# Mutating an antibody Fv against a VbhA domain protein

The target is the antitoxin VbhA domain-containing protein from Microvirga.

Target sequence: MTYSRDTTAISEITGQAVNTWSEEWQHECEARAVLKMSKEERDRFFNGKKDADGKTIDRGVISIRGLKSAEQIRTTVERMQVARG

Starting Fv, with heavy (H:) and light (L:) chains each numbered sequentially: VH: EVQLVQSGAEVKKPGASVKVSCKASGYTFTDYDMHWVRQAPGQGLEWIGGIDLEDDEEFYRRKFQGRVTMTADTSTSTVYMELSSLRSEDTAVYYCARGMGKSGPFDYWGQGTLVTVSS VL: DVQVTQSPSSLSASVGDRVTITCRSSESPFLLSYPRGSSWYLHKPGKAPQLLIYEASKRFSGVPDRFSGSGSGTDFTLTISSLQPEDFATYYCQQVYLSNYTFGQGTKVEIK

Co-folded model of the target and the binder:
Amino acid sequence: MTYSRDTTAISEITGQAVNTWSEEWQHECEARAVLKMSKEERDRFFNGKKDADGKTIDRGVISIRGLKSAEQIRTTVERMQVARG
Amino acid sequence: EVQLVQSGAEVKKPGASVKVSCKASGYTFTDYDMHWVRQAPGQGLEWIGGIDLEDDEEFYRRKFQGRVTMTADTSTSTVYMELSSLRSEDTAVYYCARGMGKSGPFDYWGQGTLVTVSS
Amino acid sequence: DVQVTQSPSSLSASVGDRVTITCRSSESPFLLSYPRGSSWYLHKPGKAPQLLIYEASKRFSGVPDRFSGSGSGTDFTLTISSLQPEDFATYYCQQVYLSNYTFGQGTKVEIK
């Protein structure tokens, strides 16, 4: 698959141009992915996962970027659902 | 001045374990993740895993889960990587590398430790 | 697991040449364009790897301005505007998302 290099895209939420290097665009891309996830996949994405011995299998958004970032993604998911109708 | 100094070369037989150390200096040890990367002869770089020294939490590439253990001694600013059940394909130069943030690139690297696994 | 493929695997060039190396990740259903997880390293035999570019386009401290990076997290490039004798090395791209790190297979830049 070939991707062109763009610095702007159209927000699915606002219909306005957004910088593809921005946190806004990152959160939209993440929200789009989250909307395709199962409940278990979403939990793993946000909270991570540990094995039976307590060793980390995945580090989630909360661990890596903090609660504020996780809430921004959740808000973006909600806004995208509304925009889709 | 950030420095990562690794332990010396090791020669091991198949089935044994090896423990490589990486002593850090020149920065606040617990502020950065430490990672391990290897390069087998004629091959590229391969990430093995890392340890979050702030949270004391290790994470591994799935391929190495169960065979690798990473630990740290904050009193000596040293990270250890132990690889068990060695095979000839584990022959490689092993590097420690400091993570620039929790999901960042590797900004400073150790000098490398050659581990040779031969019968 | 994300796979990262560099092209070319090797190239021959002369001092003063402009060199471009391309790195592509396997498609991620999470992220179609996320450049901040992309980095480039230089590796010479007998020495540790050195960070050149991070967040797709930012030069690490002390890296000459002849090195530049561009692109998204799934398709990105390293450009050396005018090769110098010290630039003959193997170059690796790296992609990270959260705690998952993957290196490309490497591109060896050799003297012609």

All structures and binding outcomes below come from computation, and none from experiment.

## Round 1: serine in place of L:Phe30, alanine in place of L:Ser33, arginine in place of L:Pro35, lysine in place of L:Arg36

Computed binding falls sharply relative to the starting design, the initial template. In that template, L:Phe30 packs against target Ala33, Met37 and Phe45, while L:Pro35 and L:Arg36 engage target Trp21. The variant cannot be placed reliably, and no single mutation can be blamed.

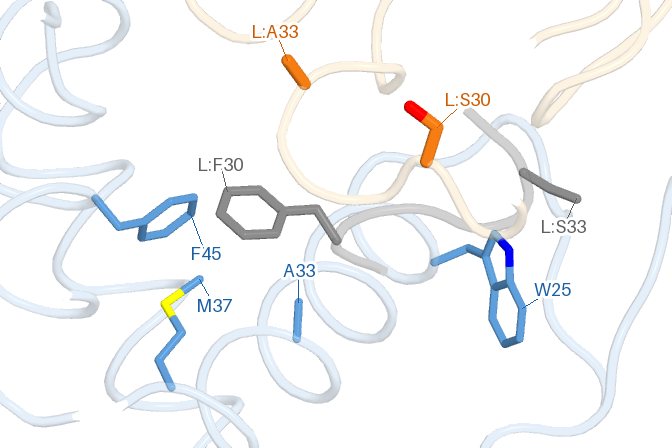
Serine in place of L:Phe30 and alanine in place of L:Ser33, overlaid on the template pose near target Trp25 and Phe45 (old side chains gray, new orange, target blue). Dashes in these pictures mark polar contacts in a single prediction; the discussion ignores those that don't recur across predictions.

## Round 2: asparagine in place of L:Phe30, phenylalanine in place of L:Leu32, arginine in place of L:Pro35, alanine in place of L:Val96

The result is a predicted loss, so the template stays. L:Leu32 and L:Val96 have no stable target contacts to lose, which casts suspicion on the other mutations, but the new pose is too uncertain to tell.

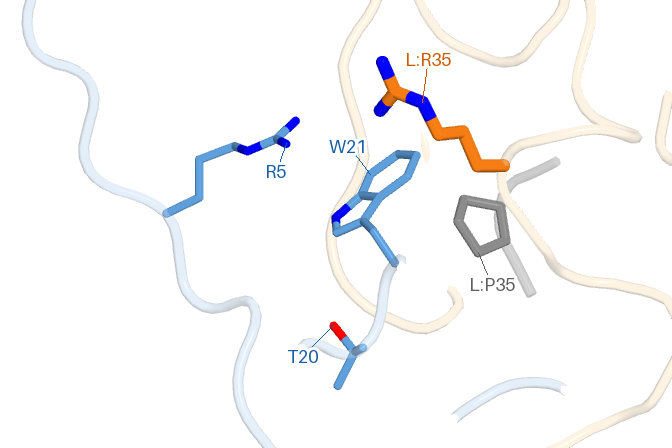
Arginine in place of L:Pro35, near target Arg5, Thr20 and Trp21.

## Round 3: phenylalanine in place of L:Tyr34

This variant is predicted to bind better and becomes the template. Tyrosine in this CDR-L1 position rests against target Gln26, whereas phenylalanine also reaches Cys29 and Glu30. Removing the hydroxyl may let the ring settle closer to the helix, although neighboring contacts shift too.

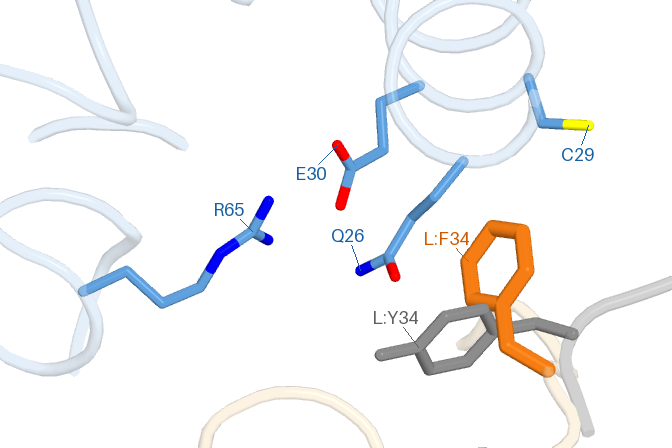
Phenylalanine in place of L:Tyr34, near target Gln26, Cys29 and Glu30.

## Round 4: tyrosine in place of L:Phe34, asparagine in place of L:Leu98

The pair brings a large predicted loss and is dropped. Tyrosine merely restores the starting residue, so the polar asparagine probably adds to the damage. No dependable pose emerges, but the CDR-L3 leucine it replaces covers hydrophobic target Phe45, Val61 and Ile64.

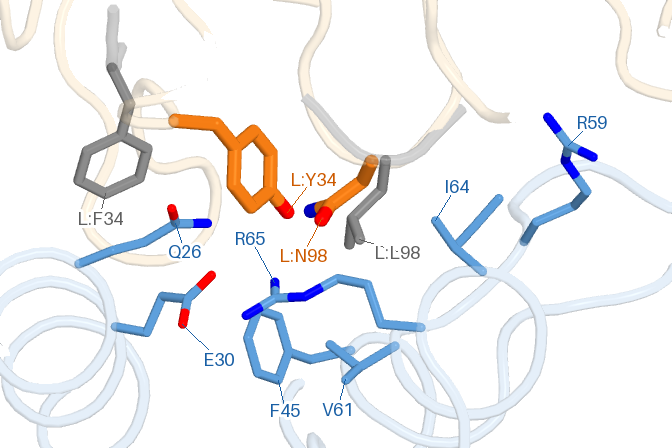
Tyrosine in place of L:Phe34 and asparagine in place of L:Leu98, overlaid on the template pose near target Gln26, Phe45 and Val61.

## Round 5: glycine in place of L:Tyr97, methionine in place of L:Tyr101

Computed binding drops steeply, and neither mutation is kept. L:Tyr97 hydrogen-bonds to target Glu30 and lies against Phe45, while L:Tyr101 only grazes target Arg59. Glycine can supply neither side-chain interaction, making it the likelier cause, though the variant's pose is unresolved.

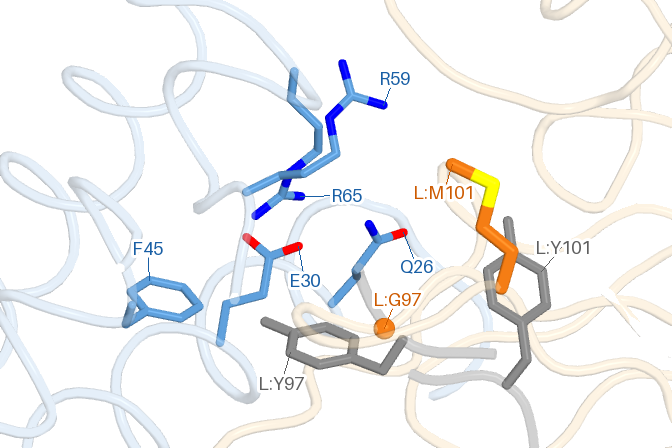
Glycine in place of L:Tyr97 and methionine in place of L:Tyr101, near target Glu30, Phe45 and Arg59.

## Round 6: tyrosine in place of H:Asp33, histidine in place of L:Phe34, isoleucine in place of L:Arg36, glutamate in place of L:Leu98

This set is predicted to be severely damaging and is discarded. It removes the salt bridge between H:Asp33 and target Arg59 and puts a charge where L:Leu98 meets hydrophobic residues. Both are plausible costs, with no trustworthy pose to check them against.

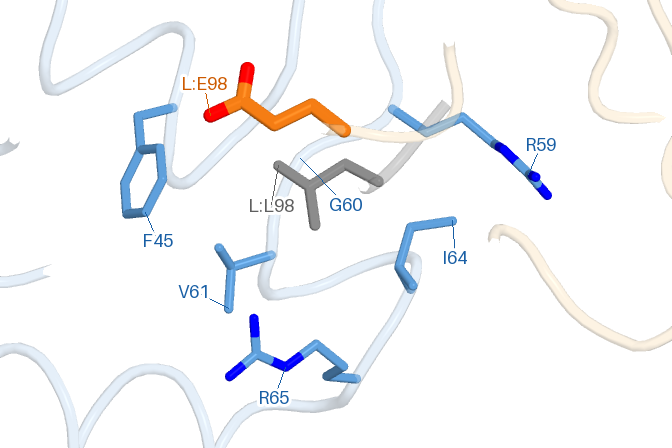
Glutamate in place of L:Leu98, overlaid on the template pose near target Phe45, Val61 and Ile64.

## Round 7: valine in place of H:Glu58, serine in place of H:Phe59, asparagine in place of L:Phe34, glutamate in place of L:Ser99

A large predicted loss leaves the template unchanged. There, H:Phe59 and L:Ser99 both press against target Arg59, and the serine hydrogen-bonds to it. The mutations may disrupt this arrangement as well as the packing of L:Phe34, but the new geometry is uncertain.

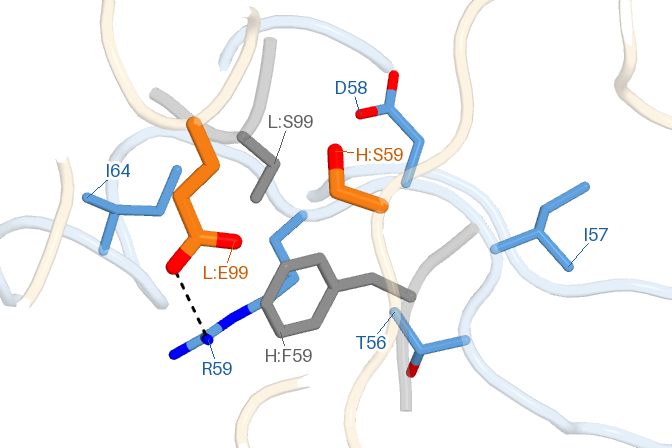
Glutamate in place of L:Ser99 and serine in place of H:Phe59, near target Thr56 and Arg59.

## Round 8: glutamate in place of L:Phe34

The variant is predicted to bind far worse and is set aside. Its placement is unclear, but an acid replacing the ring would plausibly lose packing against target Gln26 and Cys29 while repelling Glu30.

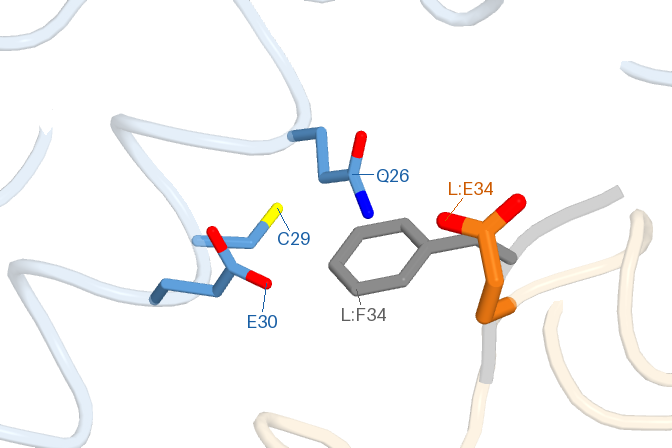
Glutamate in place of L:Phe34, near target Gln26, Cys29 and Glu30.

## Round 9: tyrosine in place of H:Phe59, isoleucine in place of L:Phe30, alanine in place of L:Ser57, lysine in place of L:Leu98

Computed binding goes far down, and the template stands. Every replaced residue touches the target, and the variant has no reliable pose. Lysine may suit the hydrophobic surroundings of L:Leu98 as poorly as asparagine or glutamate, though none is tested alone.

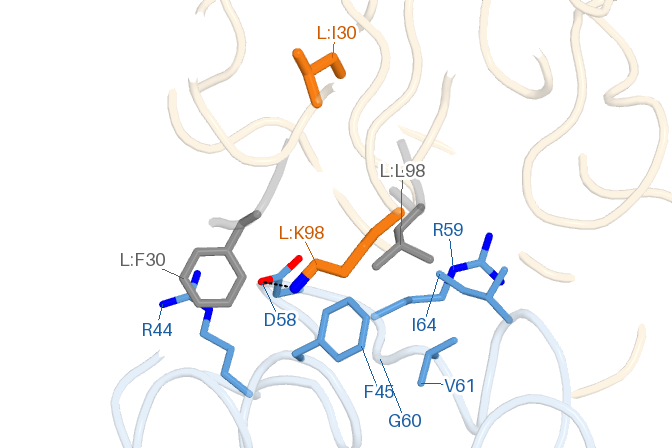
Lysine in place of L:Leu98 and isoleucine in place of L:Phe30, near target Arg44, Phe45 and Val61.

## Round 10: arginine in place of L:Pro35

Alone, this mutation is predicted to be damaging and is not kept. Arginine lies against target Trp21, as proline does, but L:Pro29, L:Phe30 and L:Leu32 lose or exchange contacts. Proline's rigidity may help shape this version of CDR-L1.

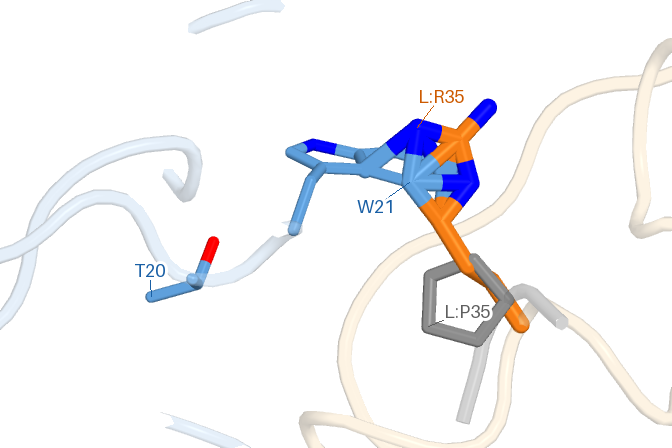
Arginine in place of L:Pro35, near target Thr20 and Trp21.

## Round 11: glycine in place of L:Glu27, serine in place of L:Asn100

Computed binding goes down, so the template remains. L:Glu27 has no lasting target contact, L:Asn100 only brushes target Asp58, and neither replacement engages the target steadily. Direct contacts do not explain the result.

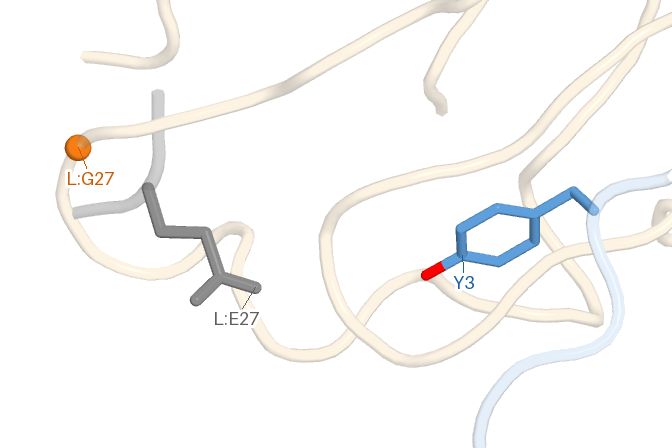
Glycine in place of L:Glu27, shown with target Tyr3.

## Round 12: glutamate in place of H:Asp33, glutamine in place of H:Asp52, phenylalanine in place of L:Leu32, arginine in place of L:Pro35

Together these give a predicted gain and form the new template. H:Glu33 preserves a salt bridge to target Arg59, while H:Gln52 gives one up. Packing at L:32 moves from target Glu30 and Ala33 to Cys29. L:Arg35 stays against target Trp21 and now pairs with Glu23. Since that arginine is unfavorable alone, either its context matters or the other mutations outweigh it.

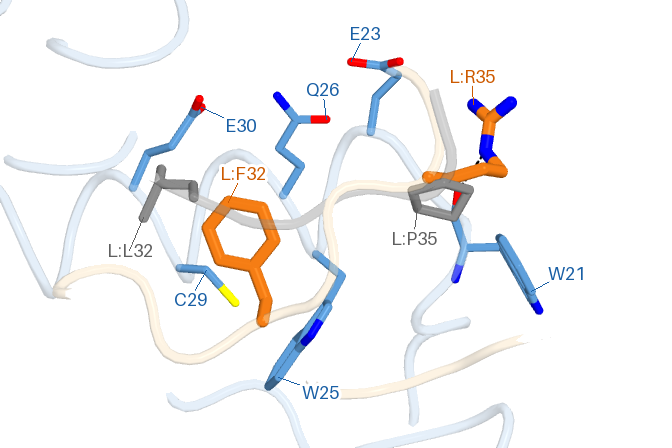
Phenylalanine in place of L:Leu32 and arginine in place of L:Pro35, near target Trp21, Glu23 and Cys29, with the old binder overlaid on the new pose.

## Round 13: aspartate in place of H:Ser103

This CDR-H3 mutation is predicted to be advantageous and is carried forward. Serine scarcely reaches target Ile64, whereas aspartate packs against it. An acid is no natural partner for isoleucine, so the benefit may be indirect, perhaps through the salt bridge H:Glu57 gains with target Arg59.

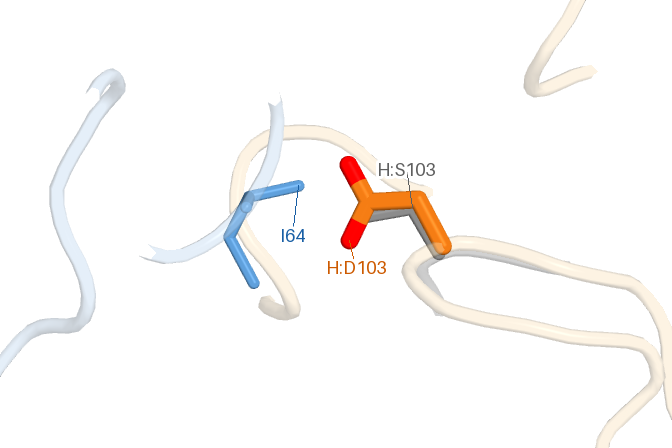
Aspartate in place of H:Ser103, near target Ile64.

## Round 14: tryptophan in place of H:Glu57

The predicted loss is large, and glutamate stays. From CDR-H2, it hydrogen-bonds to target Thr56 and pairs with Arg59. Tryptophan instead leans on target Arg59 and Ser63, and this packing apparently cannot replace the polar interactions.

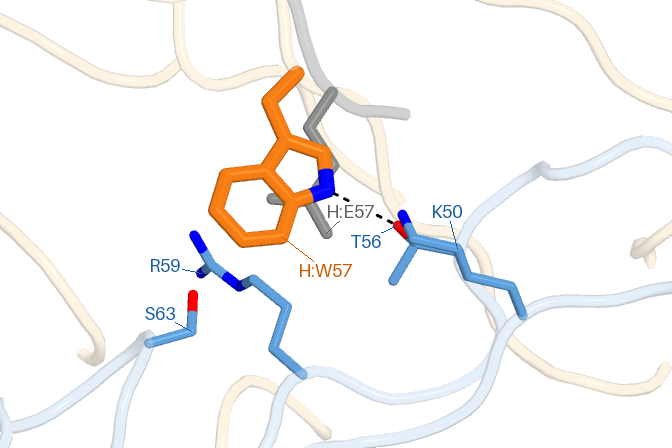
Tryptophan in place of H:Glu57, near target Thr56, Arg59 and Ser63.

## Round 15: tyrosine in place of L:Phe34, leucine in place of L:Ala56

Computed binding goes up, and both mutations enter the template. Either ring at L:34 meets target Gln26. Leucine in CDR-L2 offers target Trp21 more hydrophobic surface than alanine does, and framework L:Gly73 and L:Phe76 gain contacts with the same tryptophan. Given round 3, leucine is the likelier contributor, but it is not tested alone.

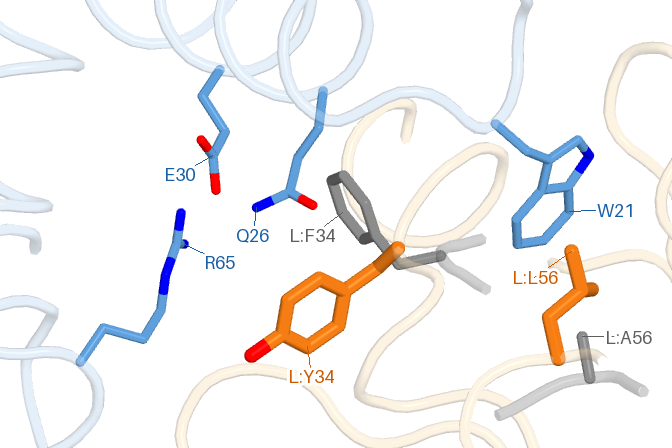
Tyrosine in place of L:Phe34 and leucine in place of L:Ala56, near target Trp21 and Gln26.

## Round 16: asparagine in place of L:Phe30

The mutation is predicted to be tolerated, with computed binding about level, and the template is retained. The ring's contacts with target Ala33, Met37 and Phe45 vanish, and asparagine makes no stable ones. Visible packing can evidently contribute little overall.

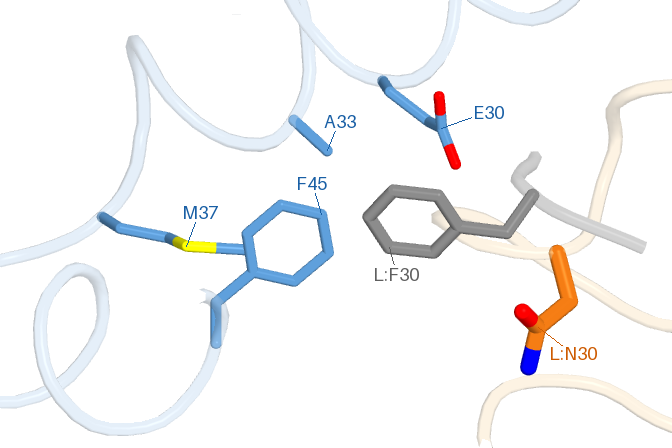
Asparagine in place of L:Phe30, near target Ala33, Met37 and Phe45.

## Round 17: arginine in place of H:Glu57

This variant is predicted to bind much worse and is rejected. Glutamate forms salt bridges with target Lys50 and Arg59, whereas arginine brings a like charge near Lys50. H:Glu58 also loses its bridge to target Lys55. Together with round 14, this suggests that negative charge matters here.

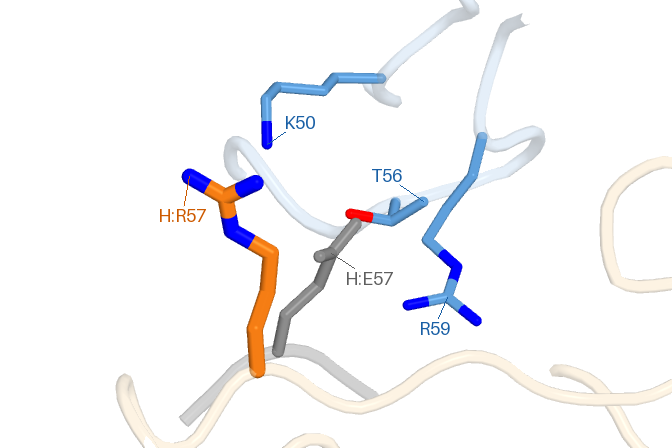
Arginine in place of H:Glu57, near target Lys50, Thr56 and Arg59.

## The resulting design

The best design is the template from round 15, predicted to bind far better than the start. It carries H:Glu33, H:Gln52, H:Asp103, L:Phe32, L:Arg35 and L:Leu56, with L:Tyr34 restored.

Final sequence: VH: EVQLVQSGAEVKKPGASVKVSCKASGYTFTDYEMHWVRQAPGQGLEWIGGIQLEDDEEFYRRKFQGRVTMTADTSTSTVYMELSSLRSEDTAVYYCARGMGKDGPFDYWGQGTLVTVSS VL: DVQVTQSPSSLSASVGDRVTITCRSSESPFLFSYRRGSSWYLHKPGKAPQLLIYELSKRFSGVPDRFSGSGSGTDFTLTISSLQPEDFATYYCQQVYLSNYTFGQGTKVEIK

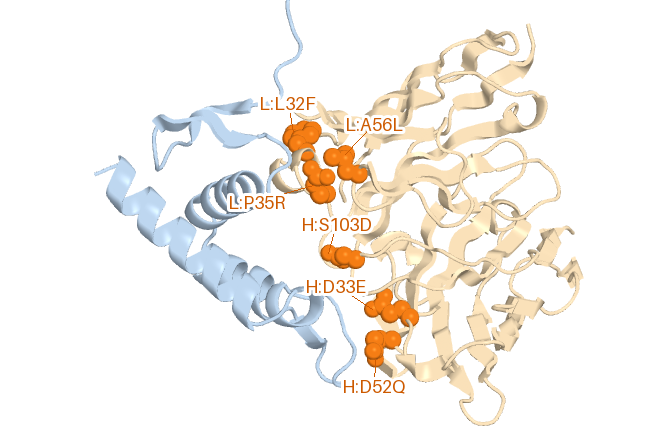
The final complex, with the target pale blue, the binder pale orange and side chains that differ from the start as orange spheres.

## What this target wants

The predictions favor acids facing target Lys50, Lys55 and Arg59. The evidence is clearest for H:Glu57, with H:Glu33 and H:Glu58 supplying further salt bridges. Aspartate is also preferred to serine at H:103.

On the light chain, they favor an aromatic ring at L:34 against target Gln26. Combined mutations suggest keeping leucine at L:98 for target Phe45, Val61 and Ile64, a hydrogen-bonding tyrosine at L:97 for target Glu30, and a larger hydrophobic residue at L:56 for target Trp21. L:Phe30 appears dispensable in the final template.

The predictions argue against tryptophan or arginine at H:57 and glutamate at L:34 and, less certainly, against glycine at L:97 and polar or charged side chains at L:98.